# Side-chain replacements in a minibinder against methyltransferase H

The target is ribosomal RNA large subunit methyltransferase H from Synechococcus sp. The site spans several helices and neighboring loops, with a largely hydrophobic surface bordered by charged residues.

Target sequence: MNPSRCRILAVGKVRRDWIQKGIELYLKRLPGLTVTELRDSSPEKEADSIRAALRPDETLIALMEQGECLGSIPFARRLKQFENERLVFVIGGADGLTAELKLQAQWQLSLSPLTFPHELARLMLVEQLFRAQSIVQGRPYHRA

Starting 75-residue minibinder: DDEINELFEELQELLDNPEDPEDWFEVFELFIRFVRMLVAKAEENGGDKDDRKADEKLFEKIEDKFVDLEEKVED

Modelled complex:
Amino acid sequence: MNPSRCRILAVGKVRRDWIQKGIELYLKRLPGLTVTELRDSSPEKEADSIRAALRPDETLIALMEQGECLGSIPFARRLKQFENERLVFVIGGADGLTAELKLQAQWQLSLSPLTFPHELARLMLVEQLFRAQSIVQGRPYHRA
Amino acid sequence: DDEINELFEELQELLDNPEDPEDWFEVFELFIRFVRMLVAKAEENGGDKDDRKADEKLFEKIEDKFVDLEEKVED
């Protein structure tokens, strides 16, 4: 996974400082990966903002609760299959993404079957991306 | 389950007695290992509601520790 070919579009602010601190610690280790915060609103208005921010040659990956949940090694392998693509990961607000946006995504990704605060999804995504990079590069961060 | 409880206790101790804020990457690495083990357990067990509720409560306790730590640092 090449962080400079990836970006994250996330609706809303991270209100918990400890979550933001964790995100920043992982982002330092993924140079080139950007996070763009979009204003939270109704899911329909958020979908409009997301579509306006998308580029036509990007591969859209939607984070959603009922998406595909992969272990770290399968996740890293899937990201490697996309290594020549530009990836955009979209994280919706508290009310989630519209069904139309979910259907537009080439990959519907779930980070957990457990219910977590939606702010945590951003931290879990950046960590999962760092872990995937470590697996591909053979670094010792991943232990199983 | 024993490994999840060991990680929970280790996290709780670190967050209750933070001695080195420069090790925050290690704190977050440990936290994410804890979360990933909860996720893996939930995937294996297929959704036993009592297990999921218990695991979510462990997660909430760790969240509260982070929040408590933030309040102390602000003061």

All structures and binding effects here are computed rather than measured. Residues belong to the binder unless marked as the target's.

## Trial 1: W24→E + F59→D + F66→L

This variant is predicted to bind much more weakly than the start. Originally, W24 on helix 2 meets target K21, while on helix 3, F59 covers target F116, P117 and L120 and F66 touches target W18. No reliable complex emerges, plausibly because acids suit these nonpolar contacts poorly.

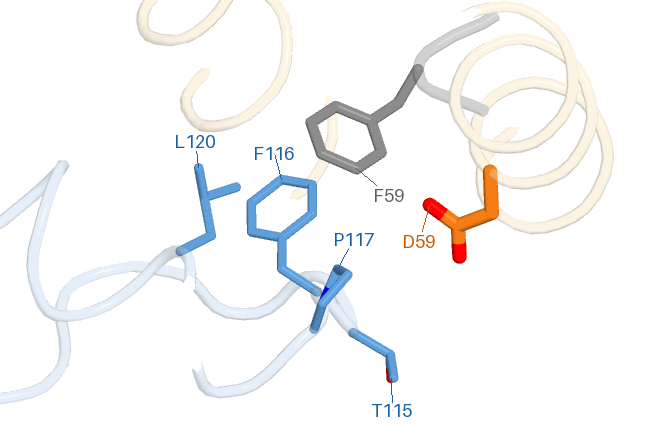
F59→D laid onto the earlier pose near target F116, P117 and L120, with the old side chain gray, the new one orange and target residues blue. In every panel, a dashed line is a polar contact in that particular model; a bond that most other predictions lack is treated as absent in the text.

## Trial 2: E43→M + R52→Y + E56→S

These replacements are expected to hurt. M43 on helix 2 adds a contact with target C69, but helix 3 loses the hydrogen bonds from R52 and E56 to the target backbone at P113 and T115. The added packing may not cover that loss.

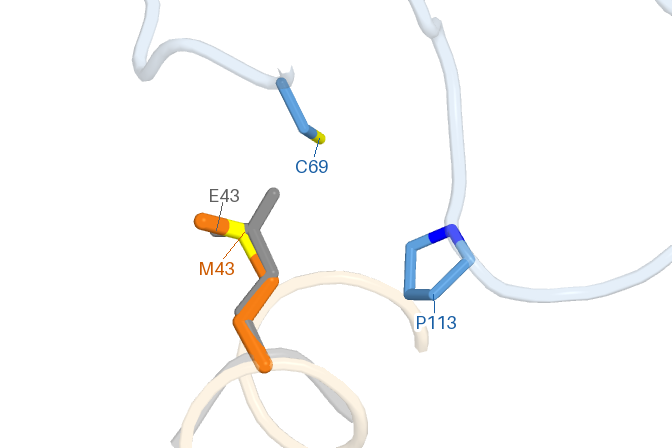
E43→M beside target C69 and P113.

## Trial 3: P21→D + E29→S + R33→Q

This helix 2 combination is predicted to bind more tightly and becomes the best design so far. Unlike the proline, D21 touches target L25 and forms a salt bridge with target K28. S29 stays against target Y141 and adds a backbone hydrogen bond with target Y26, while Q33 removes a positive charge near target R143. Better charge matching is a likely explanation.

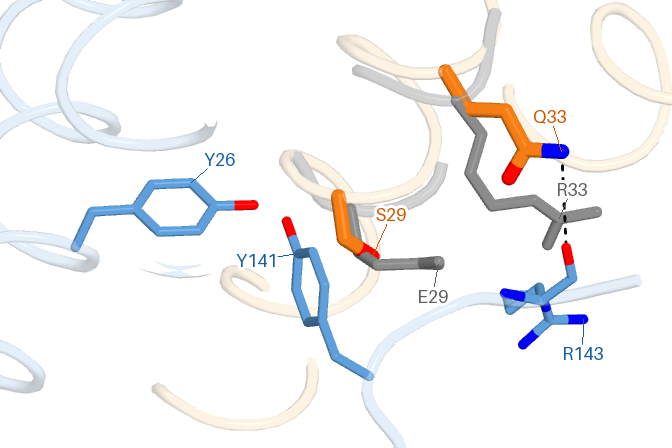
E29→S + R33→Q with target Y26, Y141 and R143.

## Trial 4: F28→S + L30→V

The pair is predicted to be strongly deleterious. On helix 2, F28 nestles among target W18, K21, G22 and L25, whereas L30 has no lasting contact. The variant cannot be placed reliably, perhaps because serine leaves that hydrophobic pocket empty.

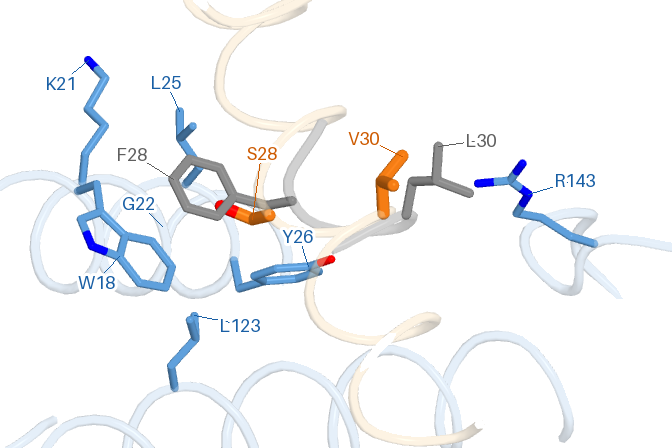
F28→S + L30→V with target W18, G22, L25 and R143.

## Trial 5: F25→M + V39→G + E63→M

The result is expected to be a stronger binder, and all three replacements carry forward. M25 keeps the ring's contacts with target Y26, R29, F130 and Y141, adding target L25 and a backbone hydrogen bond with target Y26. G39 gives up most packing against the target loop around P113. M63 offers target W18 a nonpolar neighbor in place of an acid, which may offset that loss.

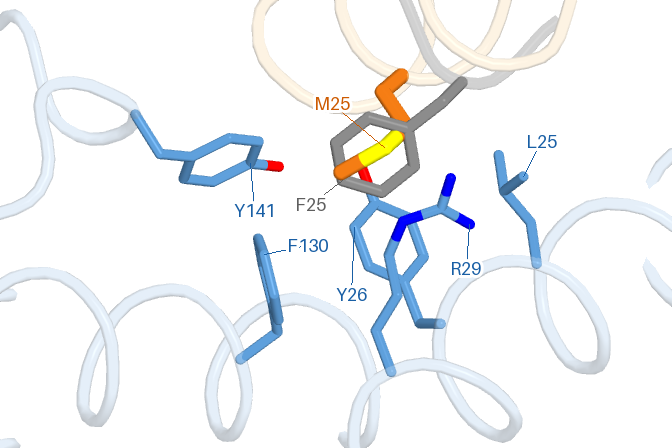
F25→M among target L25, Y26, R29, F130 and Y141.

## Trial 6: F28→L + L30→Y

This design is predicted to bind much more weakly than the best design so far. L28 retains target W18, Y26 and L123 but loses target G22 and L25, and Y30 finds no steady partner. Hydrophobicity alone seems insufficient at position 28.

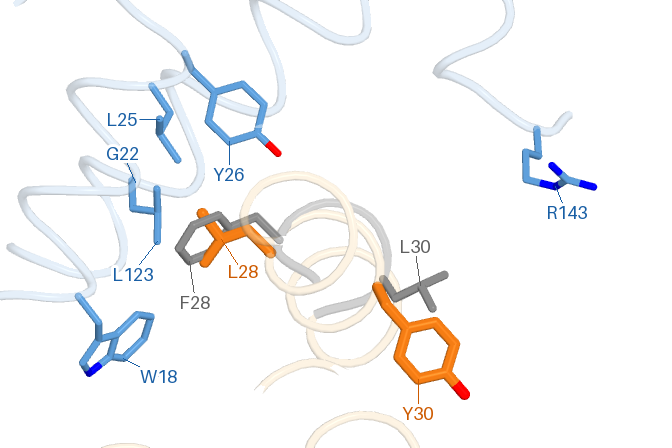
F28→L + L30→Y with target W18, G22, L25, Y26 and L123.

## Trial 7: E26→P + R36→I + F66→Y

Together these are expected to hurt badly, and the binder has no trustworthy placement. Isoleucine cannot reproduce the hydrogen bonds from R36 to the target backbone at L70 and L111, and proline may distort helix 2.

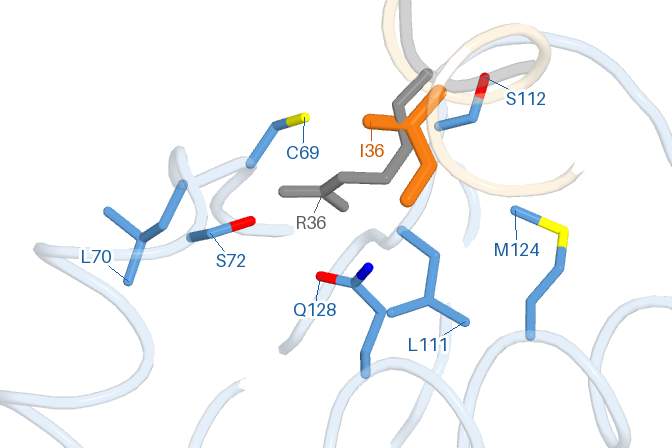
R36→I near target L70, L111 and Q128.

## Trial 8: M25→Q + F28→W + L38→N

This variant is expected to be a much weaker binder, with no dependable complex to inspect. Polar amides replace the well-packed M25 and L38, a neighbor of target L114, while tryptophan may overfill the pocket that holds F28. Any of these could contribute.

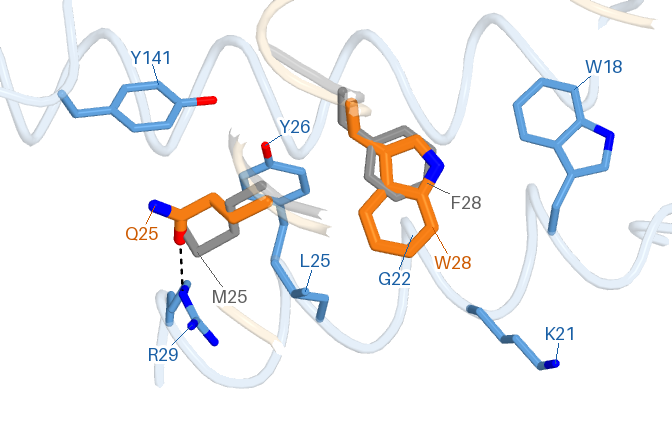
M25→Q + F28→W with target W18, L25, Y26 and Y141.

## Trial 9: F28→V + M63→I + E74→R

The set is predicted to be highly deleterious. R74 on helix 3 turns a like-charge pairing with target D17 into a salt bridge, and I63 still touches target W18. However, V28 loses target W18, G22 and L25, which probably outweighs the improved electrostatics.

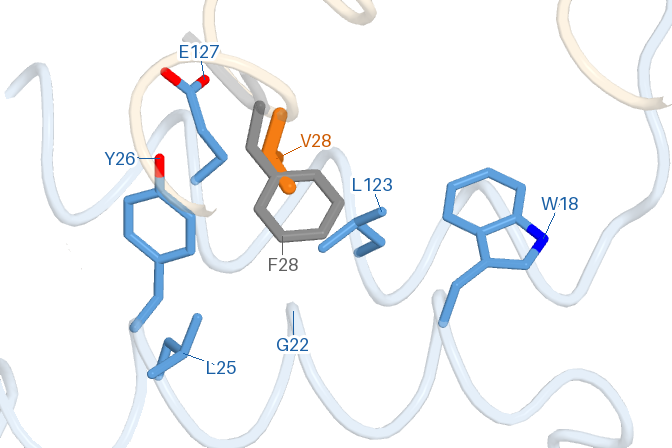
F28→V with target W18, G22, L25, Y26, L123 and E127.

## Trial 10: F31→H + A40→L + E43→Q

These helix 2 replacements are expected to hurt considerably. F31 spans target W18 and L120, but the smaller, more polar histidine reaches only the former. That may matter more than the new contact between L40 and target C69. Q43 stays against target P113.

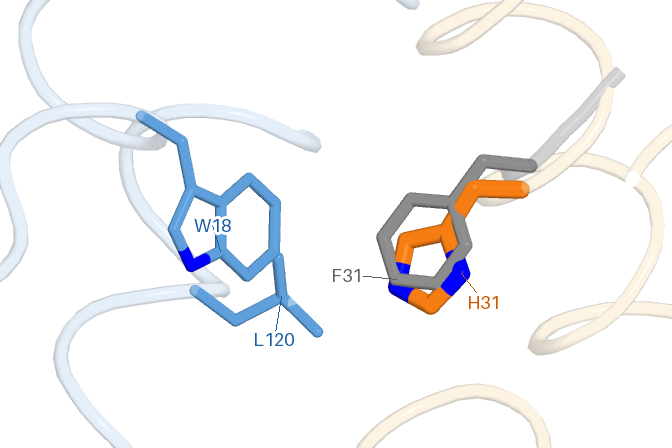
F31→H beside target W18 and L120.

## Trial 11: E26→R + F66→Y + E70→D

With these changes, the design is predicted to bind far more weakly. R26 brings positive charge near target R143, and S29 loses a backbone hydrogen bond with target R131. Y66 and D70 both pack and hydrogen-bond with target W18, so the contacts only partly explain a drop this large.

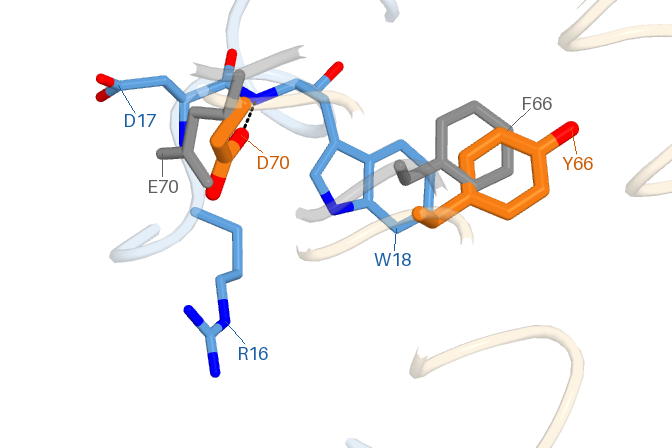
F66→Y + E70→D near target R16, D17 and W18.

## Trial 12: E26→D + F66→Y + V67→P

A much weaker binder is expected here. None of the new residues holds a target contact, so the packing between position 66 and target W18 disappears. Proline, which lacks a backbone NH, may disrupt helix 3.

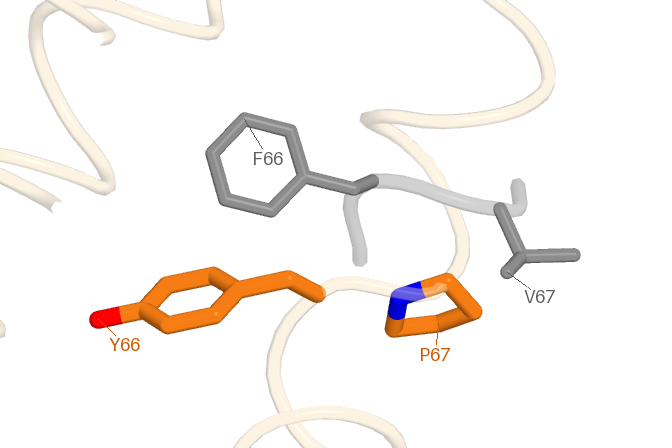
F66→Y + V67→P, with the old binder laid onto the new pose.

## Trial 13: D21→E + A40→P + M63→I

The combination is predicted to be deleterious. E21 preserves the salt bridges with target K28 and R29, I63 keeps target W18, and P40 meets target P113. The cost may come from proline straining helix 2, or from contacts lost elsewhere: E10 with target R143 and F59 with target P117.

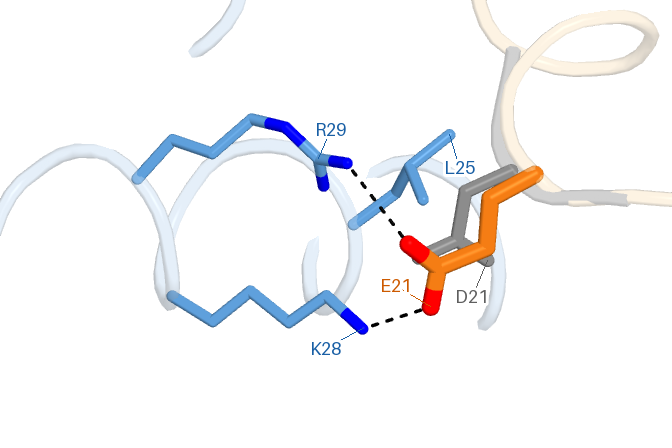
D21→E with target L25, K28 and R29.

## Trial 14: L38→Q + V67→L + V73→A

This variant is predicted to bind more weakly. L67 gains packing against target R16, but Q38 only grazes target L114, and A73 loses a faint contact with target K21. Reduced hydrophobic cover at position 38 is a plausible cause.

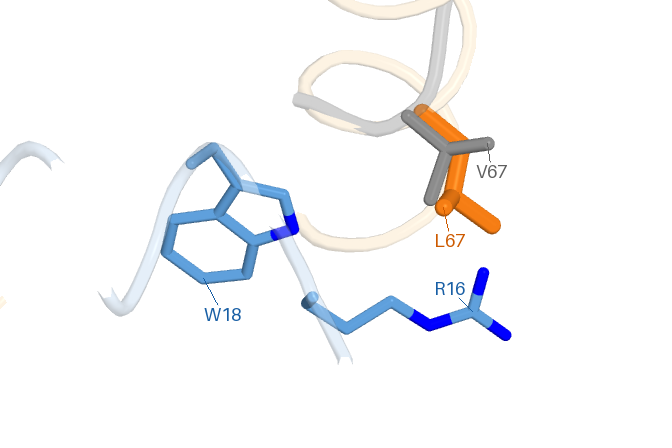
V67→L near target R16 and W18.

## Trial 15: I32→V + E70→Y

These two are expected to hurt. V32 on helix 2 retains target M124 and E127. Y70 lies against target W18 and K21 but gives up the hydrogen bond to the backbone of target D17, suggesting that glutamate is useful here despite the nearby like charge.

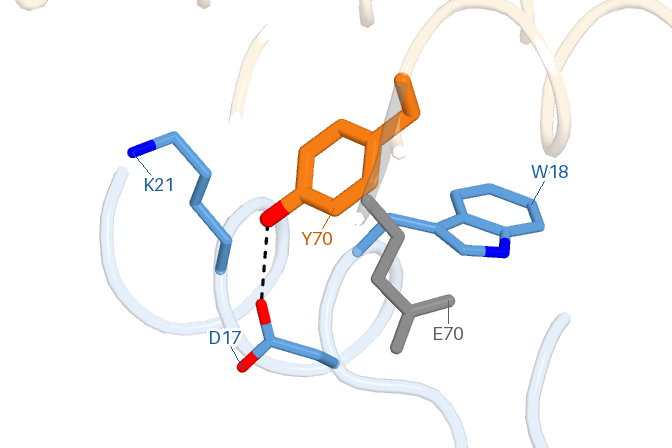
E70→Y with target D17, W18 and K21, the old binder laid onto the new pose.

## Trial 16: F28→Y + I32→V

The pair is predicted to be neutral and is not kept. Y28 preserves most of the ring's packing and hydrogen-bonds to the target backbone at W18 and G22, while V32 adds target Q128. A six-membered ring appears tolerated, although opposing effects could be cancelling.

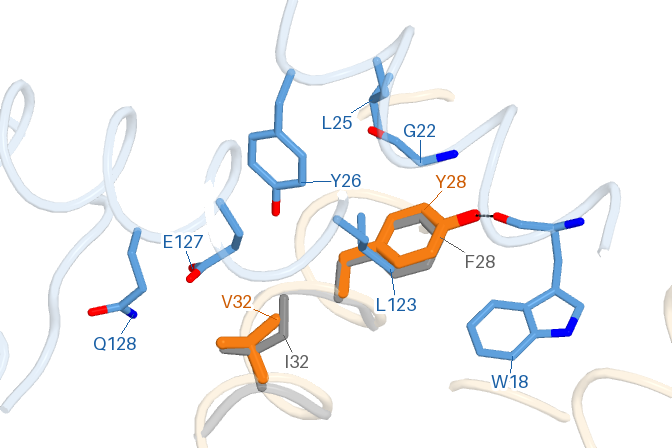
F28→Y + I32→V with target W18, G22, L123 and Q128.

## Trial 17: E26→K + E74→Q

Predicted binding is about unchanged, so the best design so far stays. Q74 removes a negative charge near target D17, while K26 has no steady partner and E10 loses its salt bridge with target R143. These effects may balance.

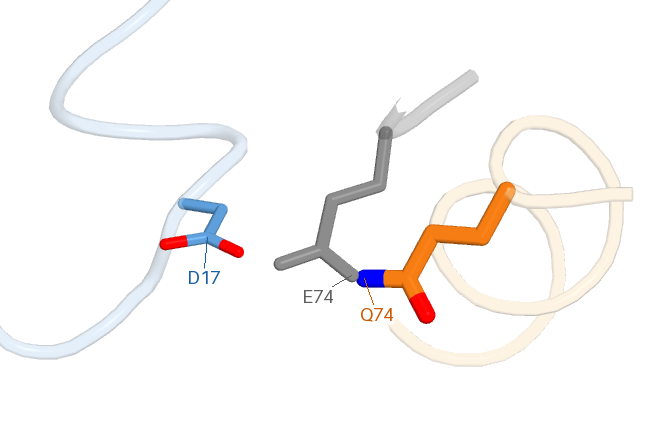
E74→Q beside target D17.

## Trial 18: I32→V + V67→Q

These replacements are predicted to be beneficial, and both are kept. V32 touches target Q128 as well as target M124 and E127. Q67, like the valine, only brushes target R16 and W18. Elsewhere, F59 gains target F116 and M63 gains target R16, suggesting a small resettling that neither replacement can claim alone.

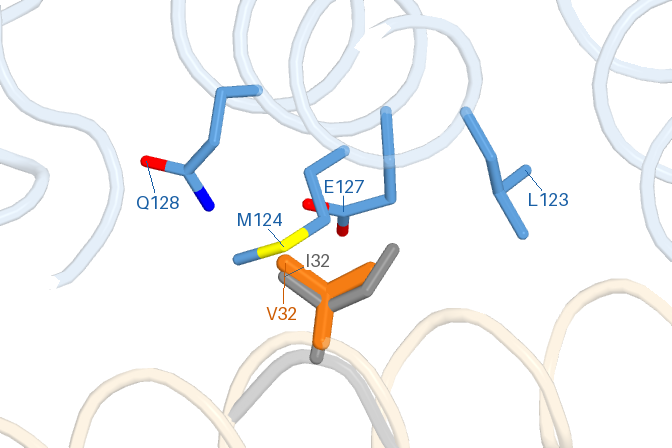
I32→V among target L123, M124, E127 and Q128.

## The resulting design

The overall best carries P21→D + F25→M + E29→S + I32→V + R33→Q + V39→G + E63→M + V67→Q, from trials 3, 5 and 18. It is predicted to bind far more tightly than the start, with a confidently modelled interface.

Final sequence: DDEINELFEELQELLDNPEDDEDWMEVFSLFVQFVRMLGAKAEENGGDKDDRKADEKLFEKIMDKFQDLEEKVED

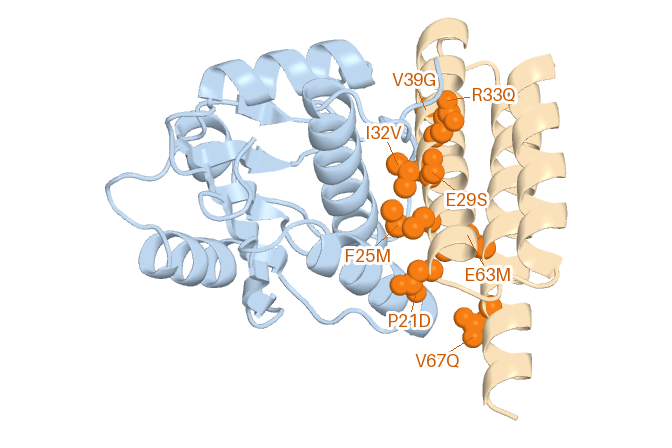
The final complex, with the target pale blue, the binder pale orange and side chains that differ from the start as orange spheres.

## What this target wants

The predictions favor a hydrophobic core on helix 2: phenylalanine or perhaps tyrosine at 28, F31 across target W18 and L120, and nonpolar M25, V32, V35 and L38 alongside. Helix 3 adds F59 against the target loop around F116, with M63 and F66 beside target W18.

Around that core, they favor an acid at 21 facing target K28 and R29, serine at 29 bonding with target R131, and R36 and E70 reaching the target backbone.

Because replacements come in groups, individual preferences remain inferences. The patterns to avoid are smaller side chains or tryptophan at 28, polar replacements at 31, 38 or 59, prolines within the contact helices, and arginine close to target R143.